Scientist: The target is a DUF2023 domain-containing protein from the FCB group, possibly a single domain of it, and the binder is an antibody Fv.

Target: MNVFLHHIYEYEKGIRKLVLHTLHKKHEEFVINRLKSCDIPYIIQYLDNDRFNVFFGNELCIATLERIGNKPLNRFSPEEDFILGIMLGYDRLIQCERYLKTSNKKEKQNESFDKLRINNRKYAVNG

Starting design: VH: EVQLVESGGGLVQPKGSLKLSCATSGFTFSDYKMHWVRQAPGKDLEWVARINADPNDPATYYAASVKDRITISRDDSQSMLYLEMNSLRSEDTAMYYCVRGGDPPRPGVLDFWGQGTTLTVSS VL: EIQMTQTTSSLSASLGDRVTISCRASQDIDSKLNWYQQQPDGAVKLLIYYSNLPHSGVPSRFSGSGSGTDYSLTITNLEQEDIATYFCQQYYSTTWTFGGGTKLEIK

This is the structural model for those sequences.
């Protein structure tokens, strides 16, 4: 919870334009109430019985996520993962390197699924 | 289908009081911020008040022109929004709209508007 | 309070024309600006949010632009149903304000 509140502060100061947090469902009510009271755009994505992702940030970032569509992060294409990494403010060259690796034509379909799930965890942990 | 139906308008004397109501249906009322917006005849739209969607103690916000004279409130169990107005003035004469705040991805919008109810303060 | 000014109160244009409606804020509002259409019967619809993002179902001939204090709504290929009054609205501060509106008529 302290990390979540710190990221709200950073967003309000303009340091972050989009934040991704993975949280336990026990915090869901507090998180939603806080984002609503601050008038911060957000999207909730349930992962399993105990956890959810919250994306919150600038209207442009949230509109971009809406255009990508409501789907698990492990189903994002390499292009969609690149867009997300840039919006989260990750290092541009690291995101380019990951895109070049994950977009390899010879390894599409089955490996894409697993790589997207790993990348989503890295985004959440590194954020 | 989202519906917002205002009622309780009418003719009142200066310094009088009135309570407007808005009956809502077609959405989970308790999840949405709610607003009142007014429009005097031939004039601009004026945002009046909003009330947040917080099950414990929803925050309220008011336009400076009406602060201390009005109270916005909600009854989530009956899906009703209210505006209680006191010390009415001739400049409060307007059509009053019940308005739903946008979904969380778009918290700054006013996405569904009622038909309005007319308040007339006699001169 | 943040004052929103639409200097043009009324416009006349022909079917198929392109029109631009201006809105100026008394301070920087960080693109936190919406556009609404009010029909002659009083019905109000959201058109554009966050200065340039279209609301669901809004025809592509409506577009928004601007930043800081200066914003505009552009309507291309005017149609008869576009007869309406157009309002800008800021949500940057906790007290929201509308512009004075611009009435569009088709001649």
């Amino acid at each position: 919870m302290n990390v979540f509140l710190h990221h709200i502060y950073e967003y309000e100061k303009g340091i972050r334009k989009l934040v991704l947090h993975t949280l336990h469902k026990k915090h869901e009510e507090f998180v939603i109430n806080r984002l609503k009271s601050c008038d911060i755009p957000y999207i909730i994505q349930y992962l399993d019985n105990d956890r959810f992702n919250v994306f919150f940030g600038n209207e442009l970032c949230i509109a971009t996520l809406e255009r990508i569509g409501n789907k698990p992060l492990n189903r994002f294409s390499p292009e969609e993962d690149f867009i997300l990494g840039i919006m989260l403010g990750y290092d541009r060259l690291i995101q380019c390197e990951r895109y070049l690796k994950t977009s390899n034509k010879k390894e599409k379909q089955n490996e894409s699924f697993d790589k997207l799930r790993i990348n989503n965890r890295k985004y959440a942990v590194n954020g | 289908e989202v519906q917002l139906v205002e009622s309780g308008g009418g003719l009142v004397q200066p310094k009088g009081s009135l309570k407007l109501s808005c009956a809502t249906s077609g959405f989970t009322f308790s999840d949405y911020k709610m607003h009142w917006v007014r429009q005097a005849p031939g004039k601009d739209l004026e945002w009046v008040a909003r009330i947040n969607a917080d099950p414990n103690d929803p925050a309220t916000y008011y336009a400076a022109s009406v602060k201390d004279r009005i109270t916005i409130s909600r009854d989530d169990s009956q899906s009703m929004l209210y505006l209680e107005m006191n010390s009415l003035r001739s400049e409060d004469t307007a059509m009053y709209y019940c308005v739903r705040g946008g979904d969380p991805p778009r918290p700054g919008v006013l996405d569904f508007w009622g038909q309005g109810t007319t308040l007339t303060v006699s001169s | 309070e943040i004052q929103m000014t639409q200097t043009t109160s009324s416009l006349s244009a022909s079917l198929g024309d392109r029109v631009t409606i201006s809105c100026r804020a008394s301070q920087d509002i960080d693109s936190k600006l919406n556009w609404y259409q009010q029909q002659p019967d009083g019905a109000v619809k959201l058109l554009i949010y966050y200065s340039n993002l279209p609301h669901s179902g809004v025809p592509s001939r409506f577009s928004g632009s601007g930043s800081g204090t200066d914003y505009s709504l552009t309507i291309t290929n005017l149609e008869q149903e576009d007869i309406a009054t157009y309002f800008c609205q800021q949500y940057y501060s906790t007290t929201w304000t509308f512009g004075g509106g611009t009435k569009l008529e088709i001649k």

Where do they meet?

Colleague: The target's site covers K36, S37 and D39 through I43, plus N58 and the helical residues E59, L60, I62, A63 and E66. Numbering runs sequentially along each chain. All structures and binding outcomes here are computed, not measured. Each step modifies the best design so far, called the template.

Scientist: Heavy-chain P105, in CDR-H3, rests against target E66. What is the net effect of P105L?

Colleague: A large predicted loss in binding. No reliable pose emerges, so contacts cannot explain it. Proline's rigid ring may help shape the loop.

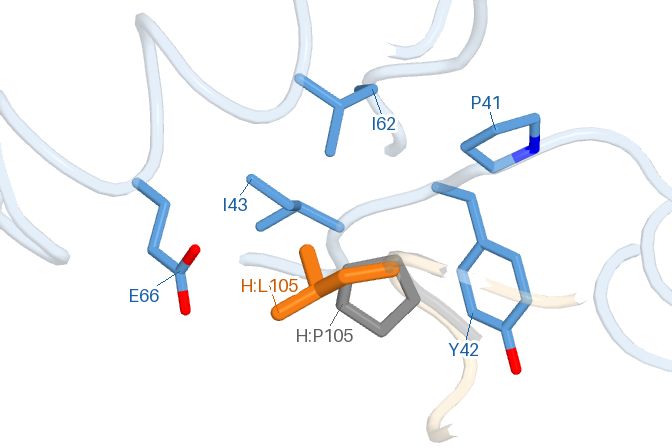
Heavy-chain P105L, with the old side chain gray, the new one orange, and target residues, including I62 and E66, blue. Each close-up shows one of several predicted models, with close polar atoms joined by dashes; the text counts only contacts that most of the models share.

Scientist: Heavy-chain P107 lies against target D39 and P41. Does P107A hold on as well?

Colleague: No, it is predicted to hold less well. Alanine keeps both contacts and heavy-chain P105 reaches target I62, but heavy-chain P104 loses its backbone hydrogen bond to target Y42. Proline probably keeps the loop aligned for that bond.

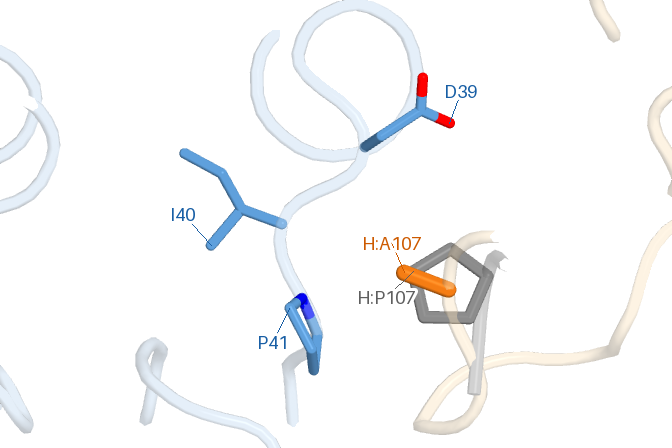
Heavy-chain P107A with target D39, I40 and P41.

Scientist: Heavy-chain A53, in CDR-H2, only grazes target K36. Does A53V favour binding or disfavour it?

Colleague: The predictions favour it, and it enters the template. Valine packs against K36, its extra methyl groups probably meeting the lysine's hydrocarbon stem.

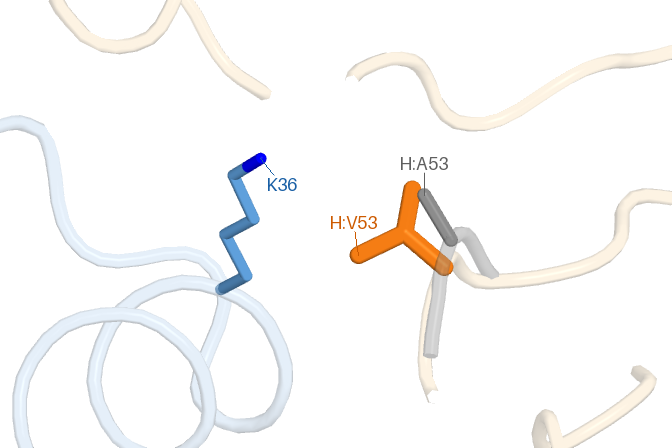
Heavy-chain A53V with target K36.

Scientist: In this template, heavy-chain P105 touches target I62 and E66. Would P105L make a stronger or weaker candidate here?

Colleague: Much weaker, by prediction. Leucine keeps both contacts and adds target I43, so the extra packing apparently cannot replace proline's restraint on the backbone.

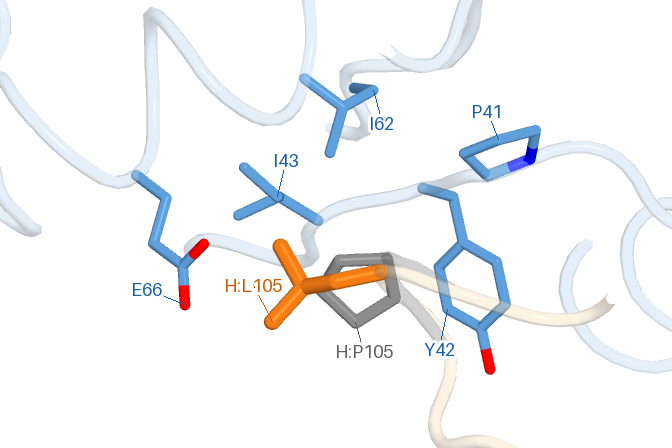
Heavy-chain P105L with target I43, I62 and E66.

Scientist: Light-chain N52, in CDR-L2, just brushes target L60. What does N52Y do overall?

Colleague: It brings a large predicted loss. Tyrosine still hardly reaches L60. Some contacts appear elsewhere, including a salt bridge from heavy-chain D31 to target K36, but hydrogen bonds vanish from heavy-chain K33 to target K36 and from light-chain Y50 to target N58. The bulky ring may shift how the antibody sits.

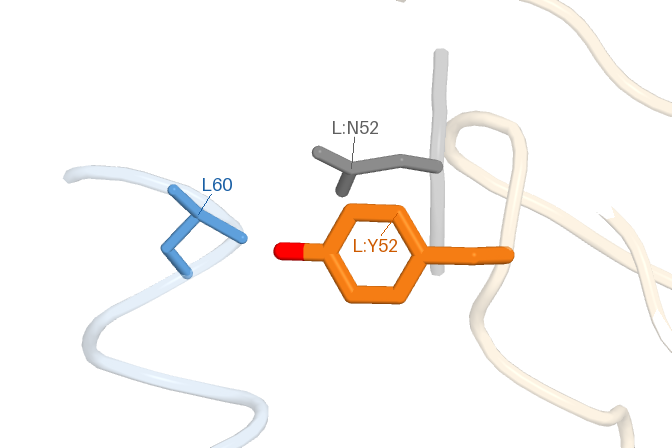
Light-chain N52Y with target L60.

Scientist: Heavy-chain K33 hydrogen-bonds to the target's K36 backbone and forms a salt bridge with its D39. Light-chain Y50 hydrogen-bonds to target N58 and lies against E59 and L60. With heavy-chain K33P and light-chain Y50G together, does the antibody hold on as well?

Colleague: No, its modelled hold is far poorer. Neither new residue keeps a lasting contact, although heavy-chain P107 gains target I40. Both losses plausibly matter, but this step cannot separate them.

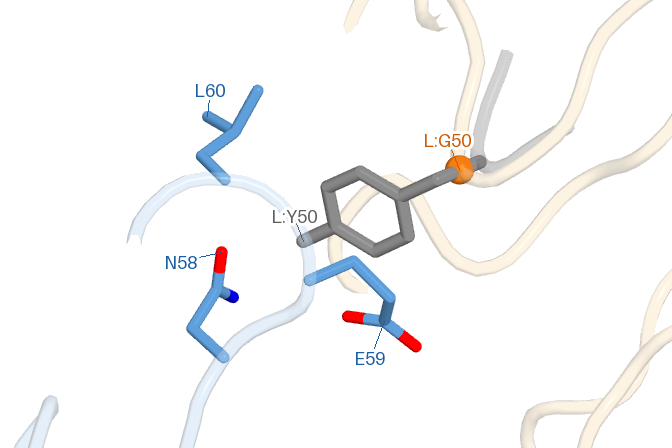
Light-chain Y50G with target N58, E59 and L60.

Scientist: Heavy-chain R106 forms a salt bridge with target E66. Is R106H favourable or unfavourable?

Colleague: Strongly unfavourable in the predictions. A hydrogen bond to E66 replaces the salt bridge. Histidine is shorter and mostly neutral, so it probably suits this carboxylate less well.

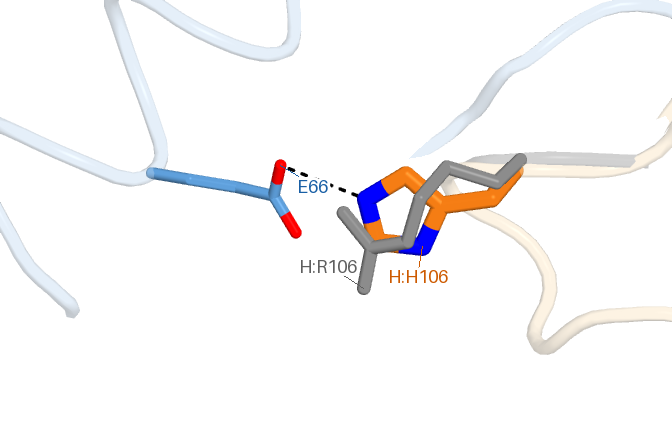
Heavy-chain R106H with target E66.

Scientist: Heavy-chain D31, in CDR-H1, hydrogen-bonds through its backbone to target K36. Would D31Y be stronger or weaker?

Colleague: It is predicted to be far weaker, with no dependable placement on the target. A backbone bond could survive a replacement, so tyrosine's bulk or the loss of negative charge near K36 may be responsible.

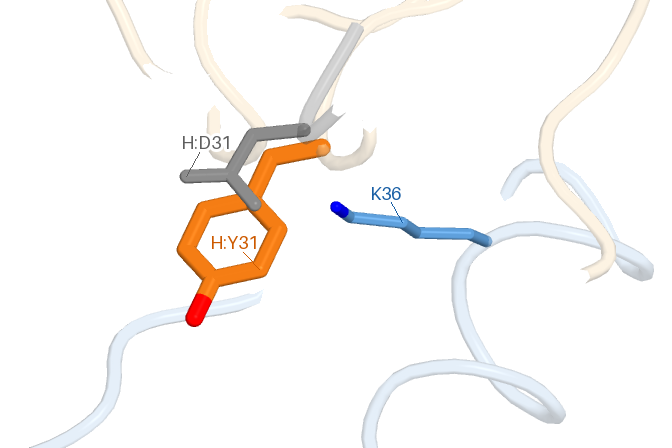
Heavy-chain D31Y with target K36.

Scientist: Heavy-chain R50, in CDR-H2, makes a salt bridge with target D39. What is the net effect of R50K?

Colleague: Essentially none is predicted, and the template keeps arginine. Lysine preserves the bridge, suggesting that positive charge matters more here than exact shape.

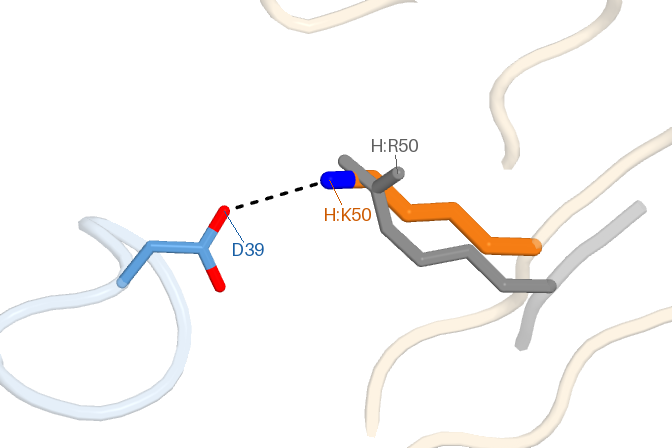
Heavy-chain R50K with target D39.

Scientist: Heavy-chain P104 packs against target Y42 and pairs with its backbone, while heavy-chain P107 touches target D39 and P41. Does P104W with P107Y hold on as well?

Colleague: No, it is expected to hold far less well. The complex has no trustworthy pose. Exchanging both prolines for large aromatics may distort or crowd the loop, though neither replacement can be blamed alone.

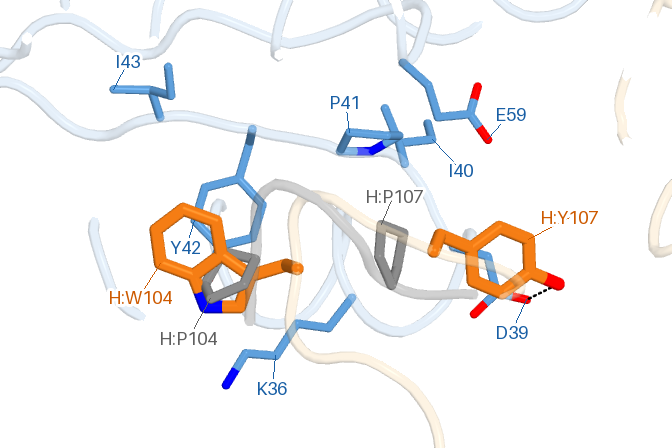
Heavy-chain P104W and P107Y with target D39, P41 and Y42.

Scientist: Heavy-chain P107 therefore still sits against target D39 and P41. Does P107V favour binding or disfavour it?

Colleague: It disfavours predicted binding. Valine keeps those contacts and adds target I40, but the backbone bond between heavy-chain P104 and target Y42 disappears, as with alanine. That again points to proline shaping the loop.

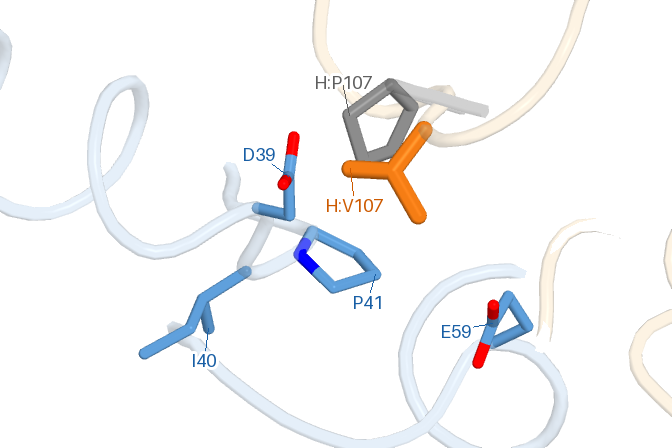
Heavy-chain P107V with target D39, I40 and P41.

Scientist: Light-chain L53 nestles against target E59, L60 and A63. Would L53F be a stronger or weaker candidate?

Colleague: Much weaker, as modelled. Phenylalanine retains only L60. Its flat ring probably fits this helical surface less well than branched leucine.

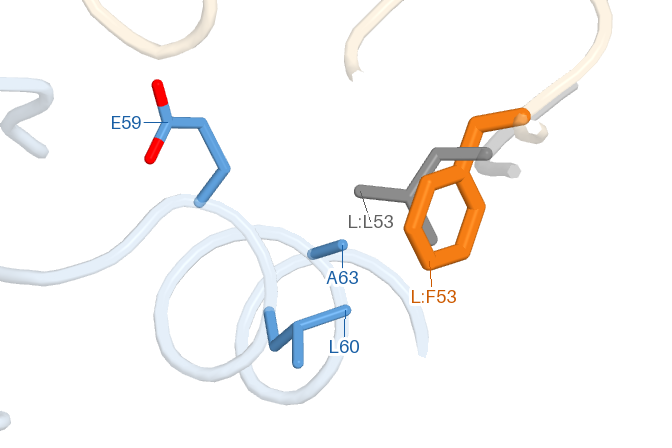
Light-chain L53F with target E59, L60 and A63.

Scientist: Heavy-chain K33 engages the target's K36 backbone and D39 carboxylate. What is the net result of K33E?

Colleague: A predicted loss in binding. Both interactions go, and glutamate puts a negative charge beside D39, where repulsion is likely.

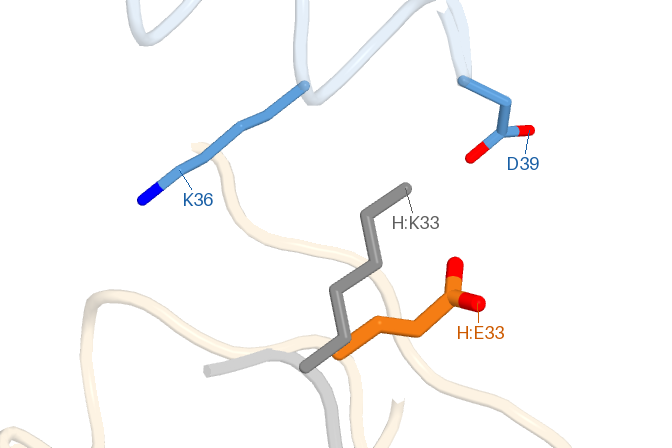
Heavy-chain K33E with target K36 and D39.

Scientist: Heavy-chain G108 makes no consistent target contact. Does G108L hold on as well as the template?

Colleague: Yes, and even better by prediction, so it is carried forward. Leucine packs against target D39, and light-chain Y49 against target E59, although light-chain K32 loses its salt bridge to E59. The added packing seems to outweigh that loss.

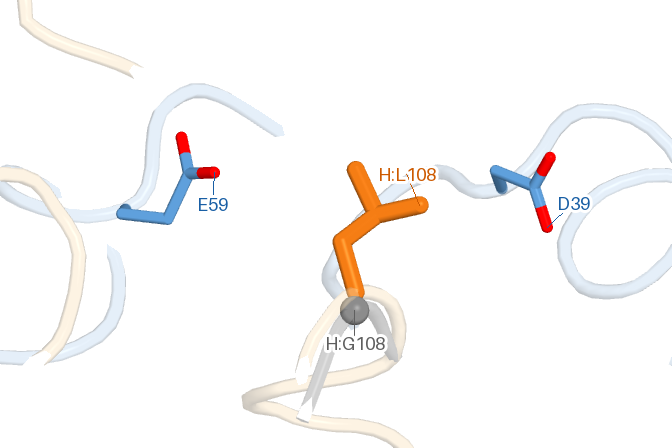
Heavy-chain G108L with target D39 and E59.

Scientist: Heavy-chain V109 has no stable target contact, and light-chain N52 only skims target L60. Do heavy-chain V109T and light-chain N52L together favour binding or disfavour it?

Colleague: They favour it in the predictions, and both join the template. Threonine makes no lasting contact, and leucine still only skims L60. Elsewhere, heavy-chain N52 gains a hydrogen bond to target D39, while heavy-chain P107 stops packing there. The contacts offer no clear explanation, and neither replacement can take sole credit.

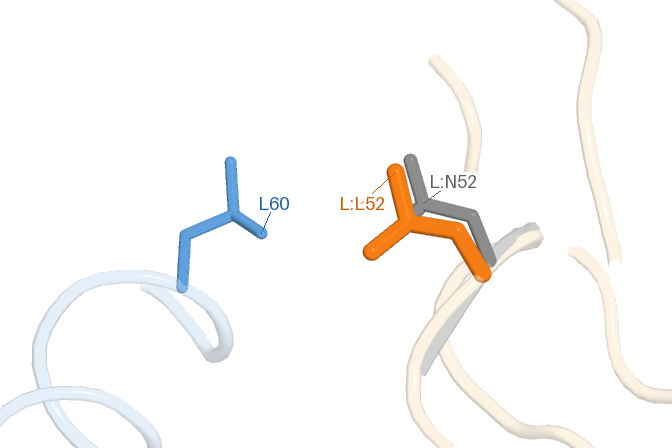
Light-chain N52L with target L60.

Scientist: Heavy-chain L108 now rests on target D39. Would L108N be stronger or weaker?

Colleague: Neither; predicted binding is about equal, so leucine stays. Asparagine hydrogen-bonds to the D39 backbone, while heavy-chain N52 loses its bond to that residue. The gains and losses may cancel.

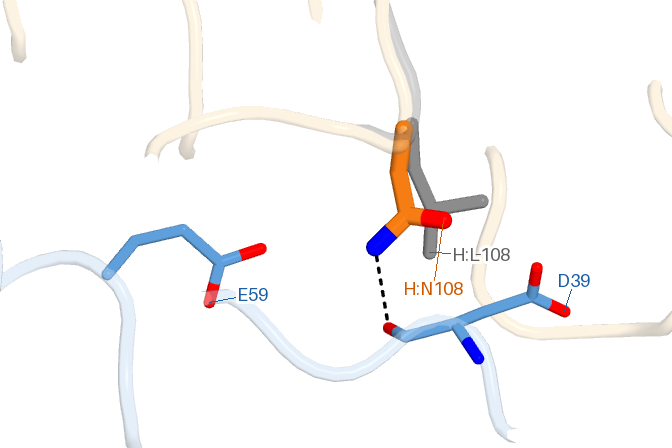
Heavy-chain L108N with target D39 and E59.

Scientist: Light-chain L52 has only glancing contact with target L60. What is the net effect of L52M?

Colleague: No appreciable change is predicted, and the template keeps leucine. Methionine also scarcely meets L60, so these similarly sized nonpolar side chains seem interchangeable here.

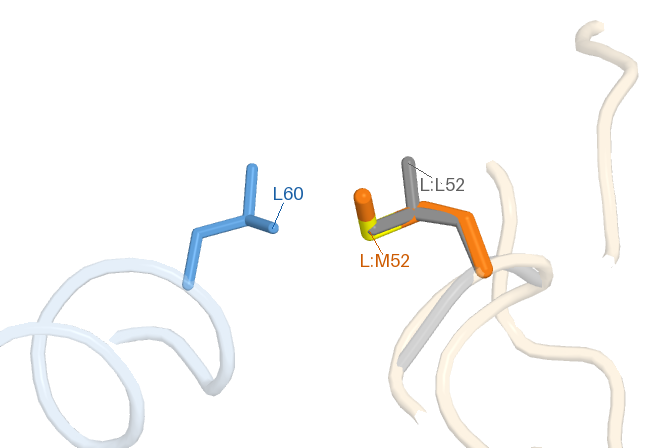
Light-chain L52M with target L60.

Scientist: Which design is best overall?

Colleague: The one carrying heavy-chain A53V, G108L and V109T with light-chain N52L. It is predicted to bind far better than the starting design, with a confidently modelled interface.

Final design: VH: EVQLVESGGGLVQPKGSLKLSCATSGFTFSDYKMHWVRQAPGKDLEWVARINVDPNDPATYYAASVKDRITISRDDSQSMLYLEMNSLRSEDTAMYYCVRGGDPPRPLTLDFWGQGTTLTVSS VL: EIQMTQTTSSLSASLGDRVTISCRASQDIDSKLNWYQQQPDGAVKLLIYYSLLPHSGVPSRFSGSGSGTDYSLTITNLEQEDIATYFCQQYYSTTWTFGGGTKLEIK

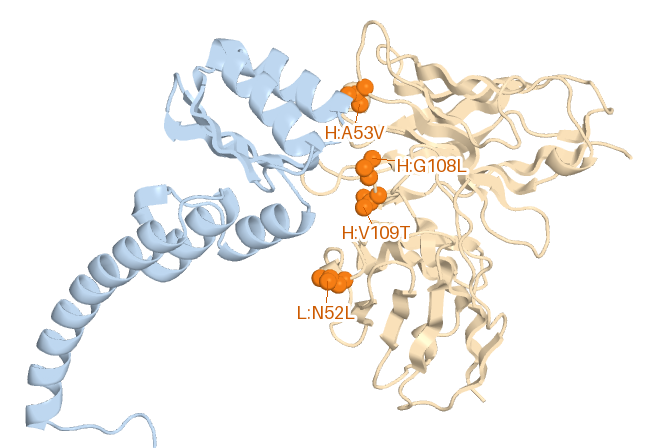
The whole final complex, with the target pale blue, the binder pale orange and side chains that differ from the start as orange spheres.

Scientist: What does this target want from a binder?

Colleague: The predictions favour positive charges facing target D39 and E66: lysine at heavy-chain 33 and arginine or lysine at heavy-chain 50 for the former, and heavy-chain R106 for the latter. Target K36 suits the acidic heavy-chain D31 and the compact, nonpolar heavy-chain V53. Heavy-chain 108 can meet target D39 through either leucine packing or an asparagine hydrogen bond.

They also favour keeping heavy-chain P104, P105 and P107, probably to shape the loop for backbone pairing with target Y42, though P104 is never replaced alone. Around target E59, light-chain Y49, Y50 and Y91 supply packing or hydrogen bonds, and light-chain 53 prefers leucine to phenylalanine. Light-chain 52 accepts leucine or methionine.

The predictions argue against removing those prolines, placing an acid beside target D39, giving up the salt bridge to target E66, or introducing aromatics at heavy-chain 31 and light-chain 52 or 53.